Engineer: An arginine near the start of the target's chain reaches the backbone of our nanobody's CDR3 loop. The target is the cysteine metabolism repressor from Bacillota.

Target sequence: MKLSTRGRYGLMAMYHLAENYGEGPLSVNYIAEAEDLSVAYLEQLFSRLKTRKLVKSIRGAQGGYVLARPPEEIAIGDVISALEGEMSFSCCSAEDEISCERGEACSAKSILDRIQAQVDSVLDSMTLADMRQ

Starting nanobody: QVQLQESGGGLVQPGGSLRLSCAASGRTSSSDARSWFRQAPGKEREFVAVALARRGRTFYADSVQGRFTVSRDDAKNTVYLQMNSLKPEDTAVYYCAIDNFYGEDDFYDYWGQGTQVTVSS

Predicted structure:
């Protein structure tokens, strides 16, 4: 399990929307300039966040993105999973993502499942509102 | 390295139902998101539904919420789209996609060839 630049930049973009919540949409260009990111890259991040119902797009010259819900209702884990996939400790591999043939027979499964539960709990309990402090 | 094959499309009357399937071959990750998109003639491709991995969460476009159900069978490496209460505006080519999280620059790295769904009387 590893947090890539997608997850980090996604949280940074969502932070901008959280700070501006209730004051209208922010344009992709504004966020791109503020974070020194490409517009094309941010559009891909927002497209993914939109499919997970975390943001809404607003059309027009004054458009951009807004949060789909108040910052306190958007879990950090939801942002990360939208951009990094569902994080898992439960399989063996030599690479980044794990497809494990051992399944229920894996001798490490018990402790990895317990670790997984703690990570899930932390990510579900933290929200975008926590970033504002 | 991953190939996706959709099936189950066809012609159906308004109010009818269809079930689409998308079988993946090649090496996939259980953490990948499995998605459905559609494209009507002359329109841009639009999101329909996504099934997330491990925790079983699903999300839907507003236009299909309550009528379509996405599900996945990881043992068969297959994602399904149950489409009920079909309307003429659901007419489109339906594509499945896998969101591969290995690369930092691309989203939805793998796409199927599409299957046609036509809803007309």
């Amino acid at each position: 399990m590893k947090l890539s630049t997608r997850g980090r930049y996604g949280l940074m973009a969502m932070y901008h929307l959280a700070e501006n919540y209730g004051e209208g949409p922010l344009s992709v260009n504004y966020i791109a300039e503020a974070e020194d990111l490409s517009v094309a890259y941010l559009e891909q991040l927002f497209s993914r966040l939109k499919t997970r119902k975390l943001v809404k797009s607003i059309r027009g010259a004054q458009g951009g993105y807004v949060l789909a819900r108040p910052p306190e209702e958007i879990a950090i884990g939801d942002v990360i999973s939208a951009l990094e996939g569902e994080m898992s400790f439960s399989c063996c591999s030599a690479e980044d993502e794990i497809s494990c043939e051992r399944g229920e027979a894996c001798s490490a499964k018990s402790i990895l499942d317990r670790i997984q539960a703690q990570v899930d709990s932390v990510l579900d309990s933290m929200t975008l509102a926590d970033m504002r402090q | 390295q991953v190939q996706l094959q959709e099936s189950g499309g066809g012609l159906v009357q308004p109010g009818g139902s269809l079930r689409l399937s998308c079988a993946a071959s090649g090496r996939t990750s259980s953490s990948d998101a499995r998605s459905w998109f559609r494209q009507a003639p002359g329109k841009e491709r639009e999101f329909v539904a996504v099934a997330l991995a491990r925790r079983g969460r699903t999300f839907y476009a507003d236009s299909v919420q309550g009528r379509f159900t996405v599900s996945r069978d990881d043992a068969k490496n297959t994602v399904y789209l149950q489409m009920n209460s079909l309307k003429p505006e659901d007419t489109a080519v339906y594509y499945c996609a896998i969101d591969n999280f290995y690369g930092e620059d691309d989203f939805y790295d793998y796409w199927g060839q599409g299957t046609q769904v036509t809803v007309s009387s």

What surrounds that arginine?

Analyst: Nothing here comes from a binding experiment; structures and outcomes alike are computed. With each chain numbered sequentially, rather than by an antibody scheme, it is R6. The site also includes target R48, R52 and K53, and acidic residues such as D78, E86 and D124. Each variant is compared with the parent, the best design so far.

Engineer: What do G103A and D105R do in CDR3? The G103 backbone hydrogen-bonds to target R6, while D105 has no lasting contact.

Analyst: They are predicted to weaken binding, so the parent stays. Binder A103 and F101 both lack the earlier backbone bonds to R6, and R105 only grazes target Y41. The loop may need glycine's flexibility, though neither substitution is tested alone.

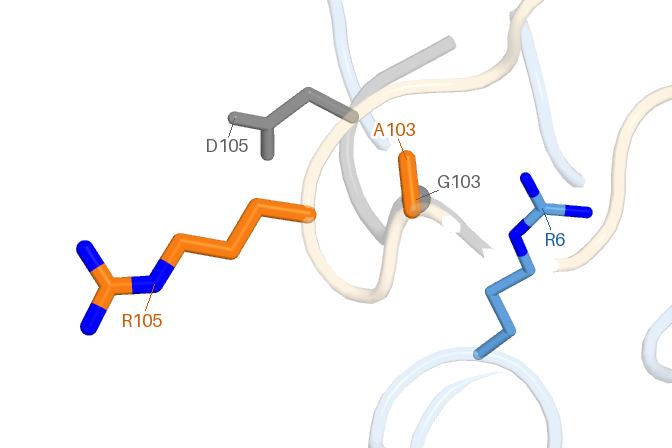
G103A and D105R with target R6, showing old side chains in gray, new ones in orange and target residues in blue. Dashes in these pictures mark polar contacts in a single prediction; the text goes by what most predictions agree on, which may be fewer bonds.

Engineer: And F101K with E104Q, also in CDR3? F101 rests against target L83, E84 and G85, and E104 brushes target S4, T5 and R6.

Analyst: Predicted affinity falls sharply, and the nanobody cannot be placed reliably. A charged lysine may be a poor replacement for a packed ring, but E104Q could contribute.

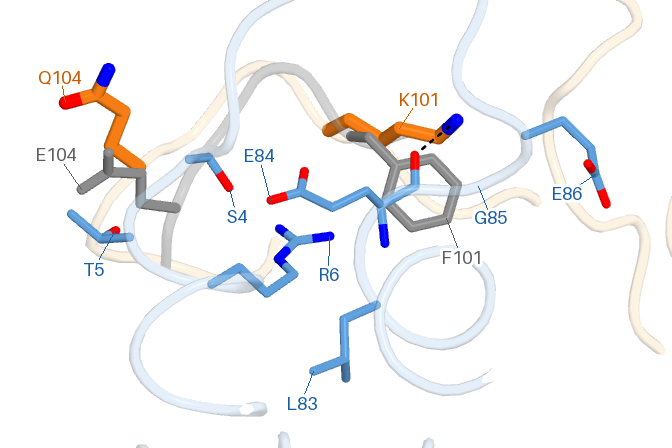
F101K and E104Q with target residues including R6, L83, E84 and G85.

Engineer: What about S31N in CDR1 and L52D in CDR2? S31 lightly touches target G85 and E86, and L52 lies against E86.

Analyst: This pair is predicted to improve binding and becomes the parent. N31 packs against target E86 and hydrogen-bonds to its backbone, while D52 forms a salt bridge with target R52. Binder D99 gains a salt bridge to target R6 and F107 a backbone bond to target R48, although binder R54 loses target M87, Q116 and D120. The longer amide and the complementary charge could both help.

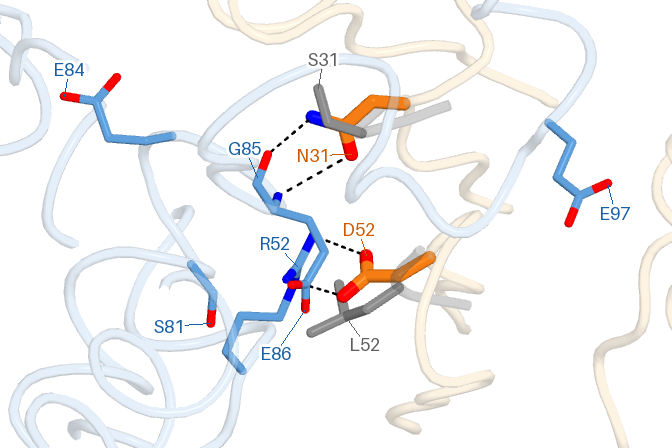
S31N and L52D with target residues including R52, G85 and E86.

Engineer: How do R54K and F59G fare in CDR2? R54 leans on target E86, and F59 on target R52.

Analyst: They are predicted to impair binding severely and are dropped. K54 keeps the E86 contact, but G59 merely skims target T51. Removing the ring that covers target R52 is the likelier cause.

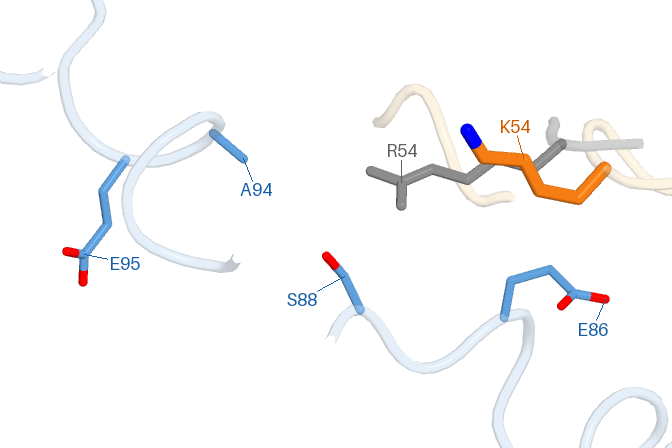
R54K with target E86, S88, A94 and E95.

Engineer: Take Y102E and F107N in CDR3. Y102 has no stable partner, while F107 packs against target R6, Y41, Q44, L45 and R48.

Analyst: Predicted affinity is about the same, and the parent is kept. E102 remains unengaged, and N107 retains only the backbone bond to target R48. Binder D99 loses its bridge to target R6, while CDR2 gains contacts with target E86. The contacts do not explain why losing so much packing costs so little.

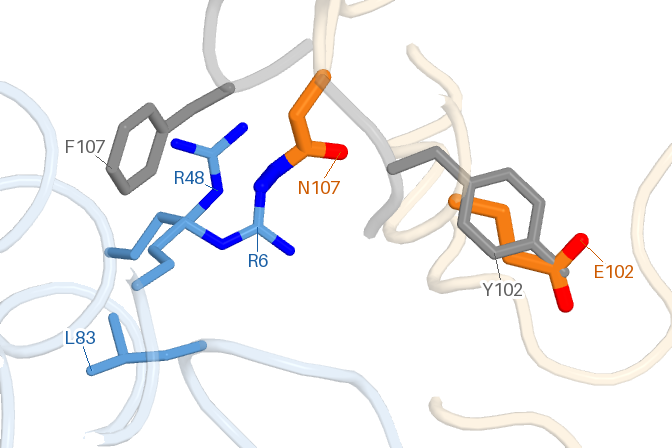
Y102E and F107N with target R6, R48 and L83, the old binder overlaid on the new pose.

Engineer: What if the substitutions are F107L and Y108W? F107 has that same broad contact, and its neighbor Y108 just reaches target R48 and T51.

Analyst: Predicted binding is essentially unchanged, so neither is adopted. L107 lies against target Q44 and R48 and keeps the backbone bond, while W108 brushes R48. Position 107 apparently can do without a ring.

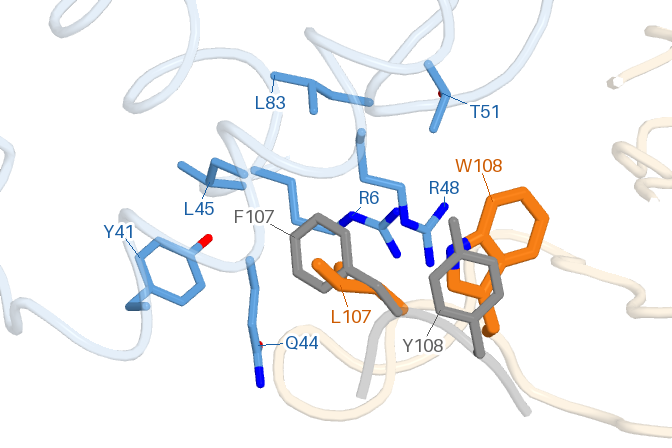
F107L and Y108W with target residues including Q44, R48 and T51.

Engineer: And G103Y with F107Y? Both original residues contact target R6, through backbone and side chain respectively.

Analyst: Predicted affinity decreases. Y103 makes no lasting contact. Y107 hydrogen-bonds to target R6 and packs against R6 and Y41, but leaves Q44, L45 and R48. As with alanine, replacing the glycine coincides with losing its backbone bond, which may account for part of the decline.

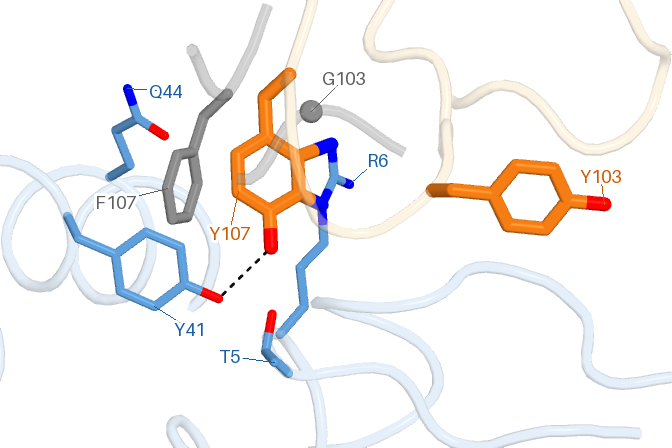
G103Y and F107Y with target T5, R6, Y41 and Q44, the old binder overlaid on the new pose.

Engineer: What happens with F59Y and F101E? F59 covers target R52, and F101 sits on target L83 to G85.

Analyst: The variant is predicted to diminish binding greatly, and no dependable complex emerges. Tyrosine preserves a ring, whereas glutamate removes one and would put a negative charge near target E84. That makes F101E the stronger suspect.

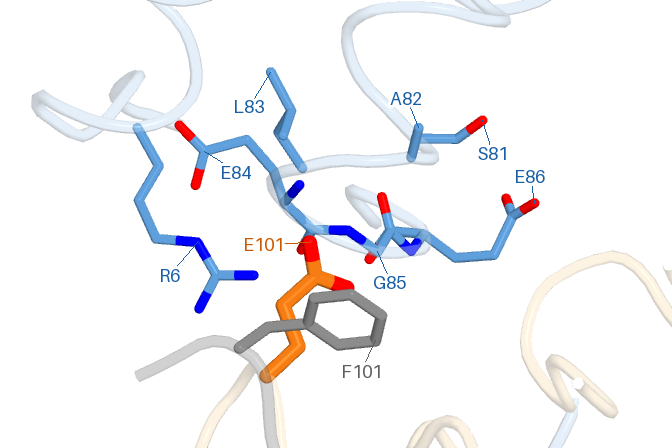
F101E with target residues including L83, E84 and G85, the variant overlaid on the earlier design's pose.

Engineer: How about R54Y and E104N? R54 rests on target E86, and E104 hydrogen-bonds to target T5.

Analyst: Predicted affinity rises, and both carry forward. Y54 packs against target S81 as well as E86, while N104 only grazes target T5, R6 and Y41. Binder N31 adds a hydrogen bond to the backbone of target E84. A flat ring may fit this surface better than a flexible arginine, though the credit cannot be divided.

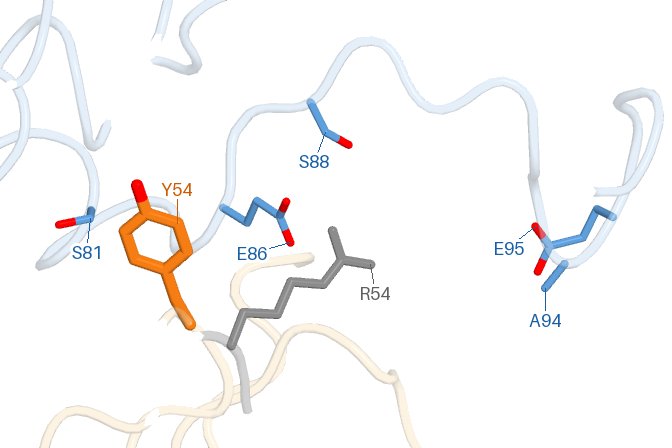
R54Y with target S81, E86, S88, A94 and E95.

Engineer: What do R57Y and F59Q do in CDR2? R57 forms a salt bridge with target D78 and a hydrogen bond with target S81, and F59 still covers target R52.

Analyst: They are predicted to weaken binding. The nanobody shifts: Y57 meets target R52 and K53, and Q59 meets target K50 and T51, hydrogen-bonding to the latter. Binder N31 loses its bonds to the target backbone. The original charge pair and ring may help hold the nanobody in register.

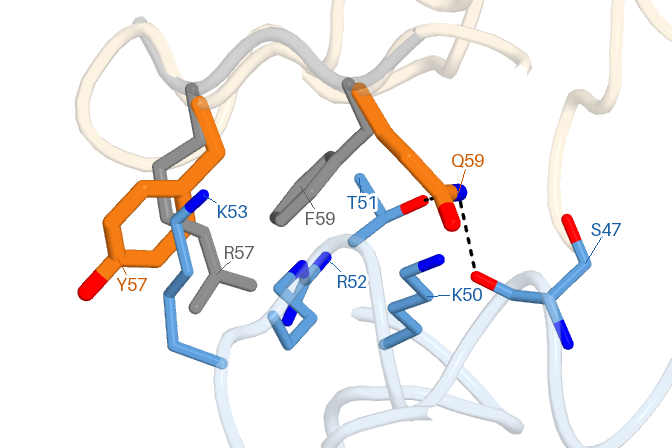
R57Y and F59Q with target residues including K50, T51, R52 and K53, the old binder overlaid on the new pose.

Engineer: And F107M with Y108L? In this parent both rings lie against target R48, and F107 keeps its wider contacts.

Analyst: Predicted affinity falls steeply. M107 preserves most of the packing but not the backbone bond to target R48, L108 disengages, and binder G103 loses its bond to target R6. Since position 107 tolerates other nonaromatic residues, the missing ring at 108 or the lost backbone bonds may matter more.

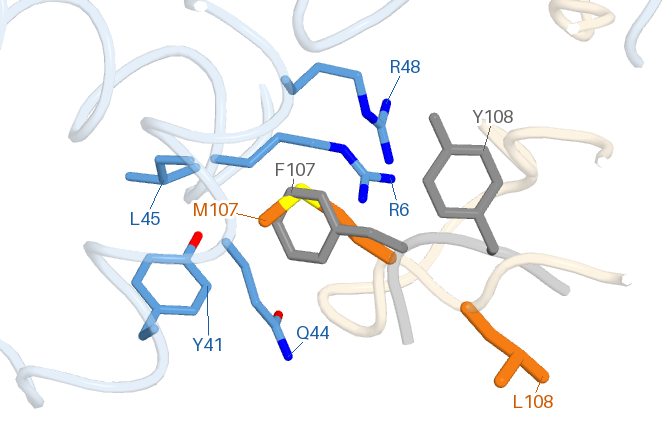
F107M and Y108L with target R6, Y41, Q44, L45 and R48.

Engineer: Suppose R57Y comes with D99T in CDR3. R57 pairs with target D78, and D99 with target R6 and R48.

Analyst: That is predicted to impair binding heavily, leaving the nanobody's position uncertain. Both substitutions remove charges that form salt bridges, a plausible reason for the loss.

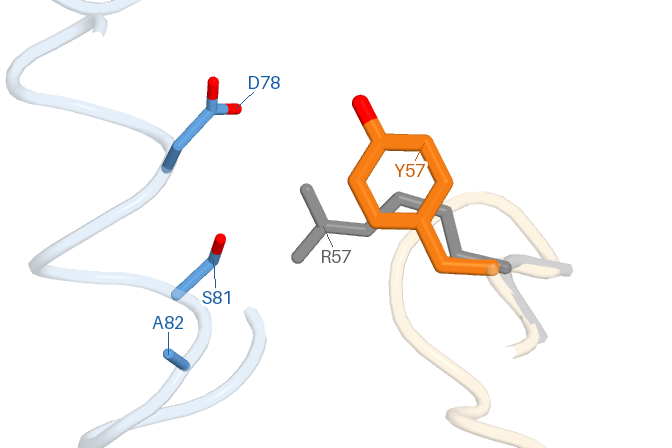
R57Y with target D78, S81 and A82, the variant overlaid on the earlier design's pose.

Engineer: What about A33Q in CDR1 with F59V? A33 just reaches target R52, the residue under F59.

Analyst: There is a large decrease in predicted affinity, with no trustworthy arrangement to inspect. Valine may be too short to cover target R52, and glutamine might crowd it.

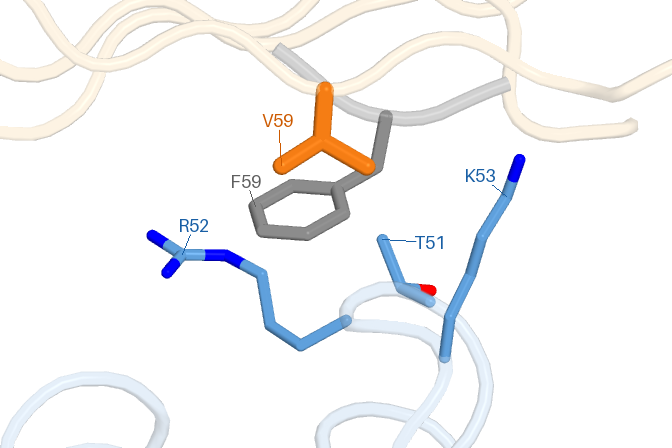
F59V with target T51, R52 and K53.

Engineer: How do F101L and Y108D fare? F101 contacts target L83 to G85, and Y108 contacts target R48.

Analyst: They are predicted to diminish binding sharply, and the complex is too uncertain to read. Leucine is hydrophobic but lacks a broad flat face, and aspartate removes the ring beside R48. Either could be responsible.

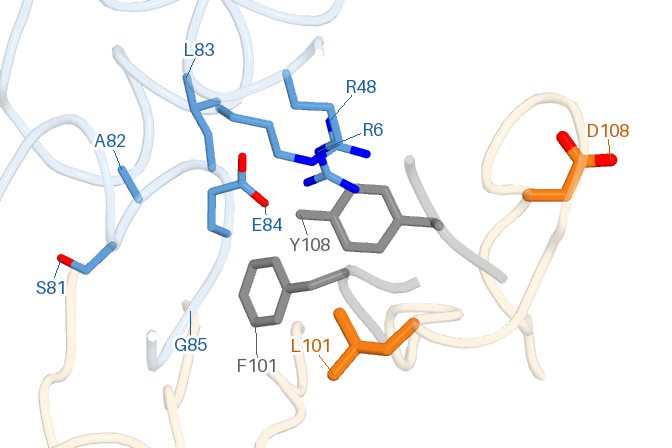
F101L and Y108D with target residues including R48, L83, E84 and G85, the variant overlaid on the earlier design's pose.

Engineer: And F59P with F107R? These replace the ring on target R52 and the ring between target R6 and R48.

Analyst: Predicted affinity falls a long way, with no reliable placement, so the parent again stands. Proline could distort the binder's strand, and arginine would bring positive charge between target arginines.

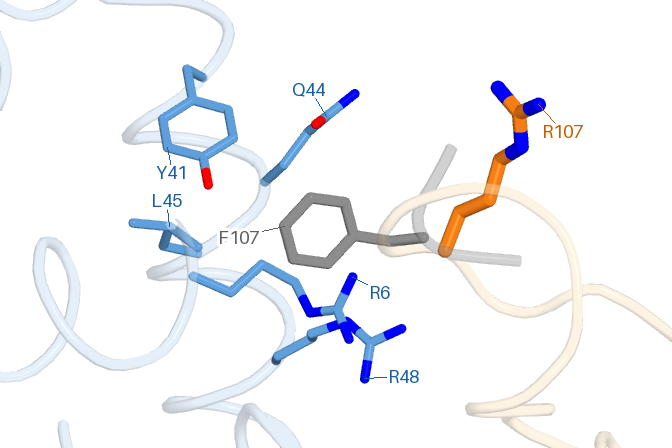
F107R with target R6, Y41, Q44, L45 and R48.

Engineer: What does F59Y do alongside Y102K? F59 lies on target R52, and Y102 has no persistent contact.

Analyst: The pair is predicted to boost binding and is kept. Y59 still covers target R52, and K102 brushes target R6. Binder R27 gains packing against target I98, while R57 loses its bond to target S81. These small changes do not clearly explain the gain, but tolerance of Y59 here points further toward F101E as the cause of the earlier loss.

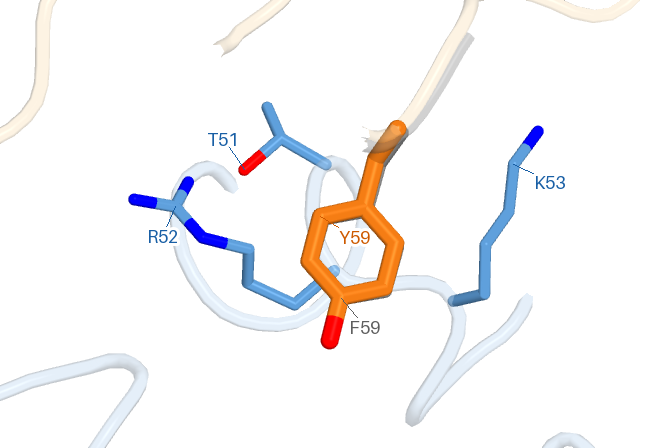
F59Y with target T51, R52 and K53.

Engineer: Which design comes out best overall?

Analyst: That variant, which carries S31N, L52D, R54Y, F59Y, Y102K and E104N. Its predicted affinity is far above the starting design's, and its interface is modelled with confidence.

Final nanobody: QVQLQESGGGLVQPGGSLRLSCAASGRTSSNDARSWFRQAPGKEREFVAVADAYRGRTYYADSVQGRFTVSRDDAKNTVYLQMNSLKPEDTAVYYCAIDNFKGNDDFYDYWGQGTQVTVSS

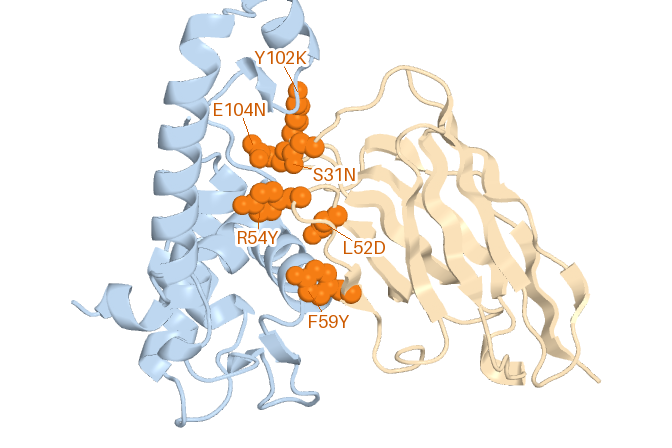
The whole final complex, with the target pale blue, the binder pale orange and side chains that differ from the start as orange spheres.

Engineer: So what does this target want from a binder?

Analyst: The predictions favor matched charges around aromatic packing, although the substitutions all come in pairs, so individual roles are inferred. Acidic binder residues meet the basic patch: D99 with target R6 and R48, D52 with target R52, and framework D62 with target K53. Conversely, binder R57 and R55 meet target D78 and D124.

Rings are favored at binder 101, against target L83 to G85, and at 59, against target R52, and probably at 54 and 108 too. An amide at binder 31 reaches the backbone of target E84 and E86, and glycine at 103 offers its own backbone to target R6. Binder 102 accepts either charge, and 107 tolerates leucine or asparagine in variants that keep its backbone bond to target R48.

The predictions argue against putting a charge at binder 101, removing the rings at 59, 101 or 108, adding a side chain at 103, or giving up the salt bridges at 57 and 99.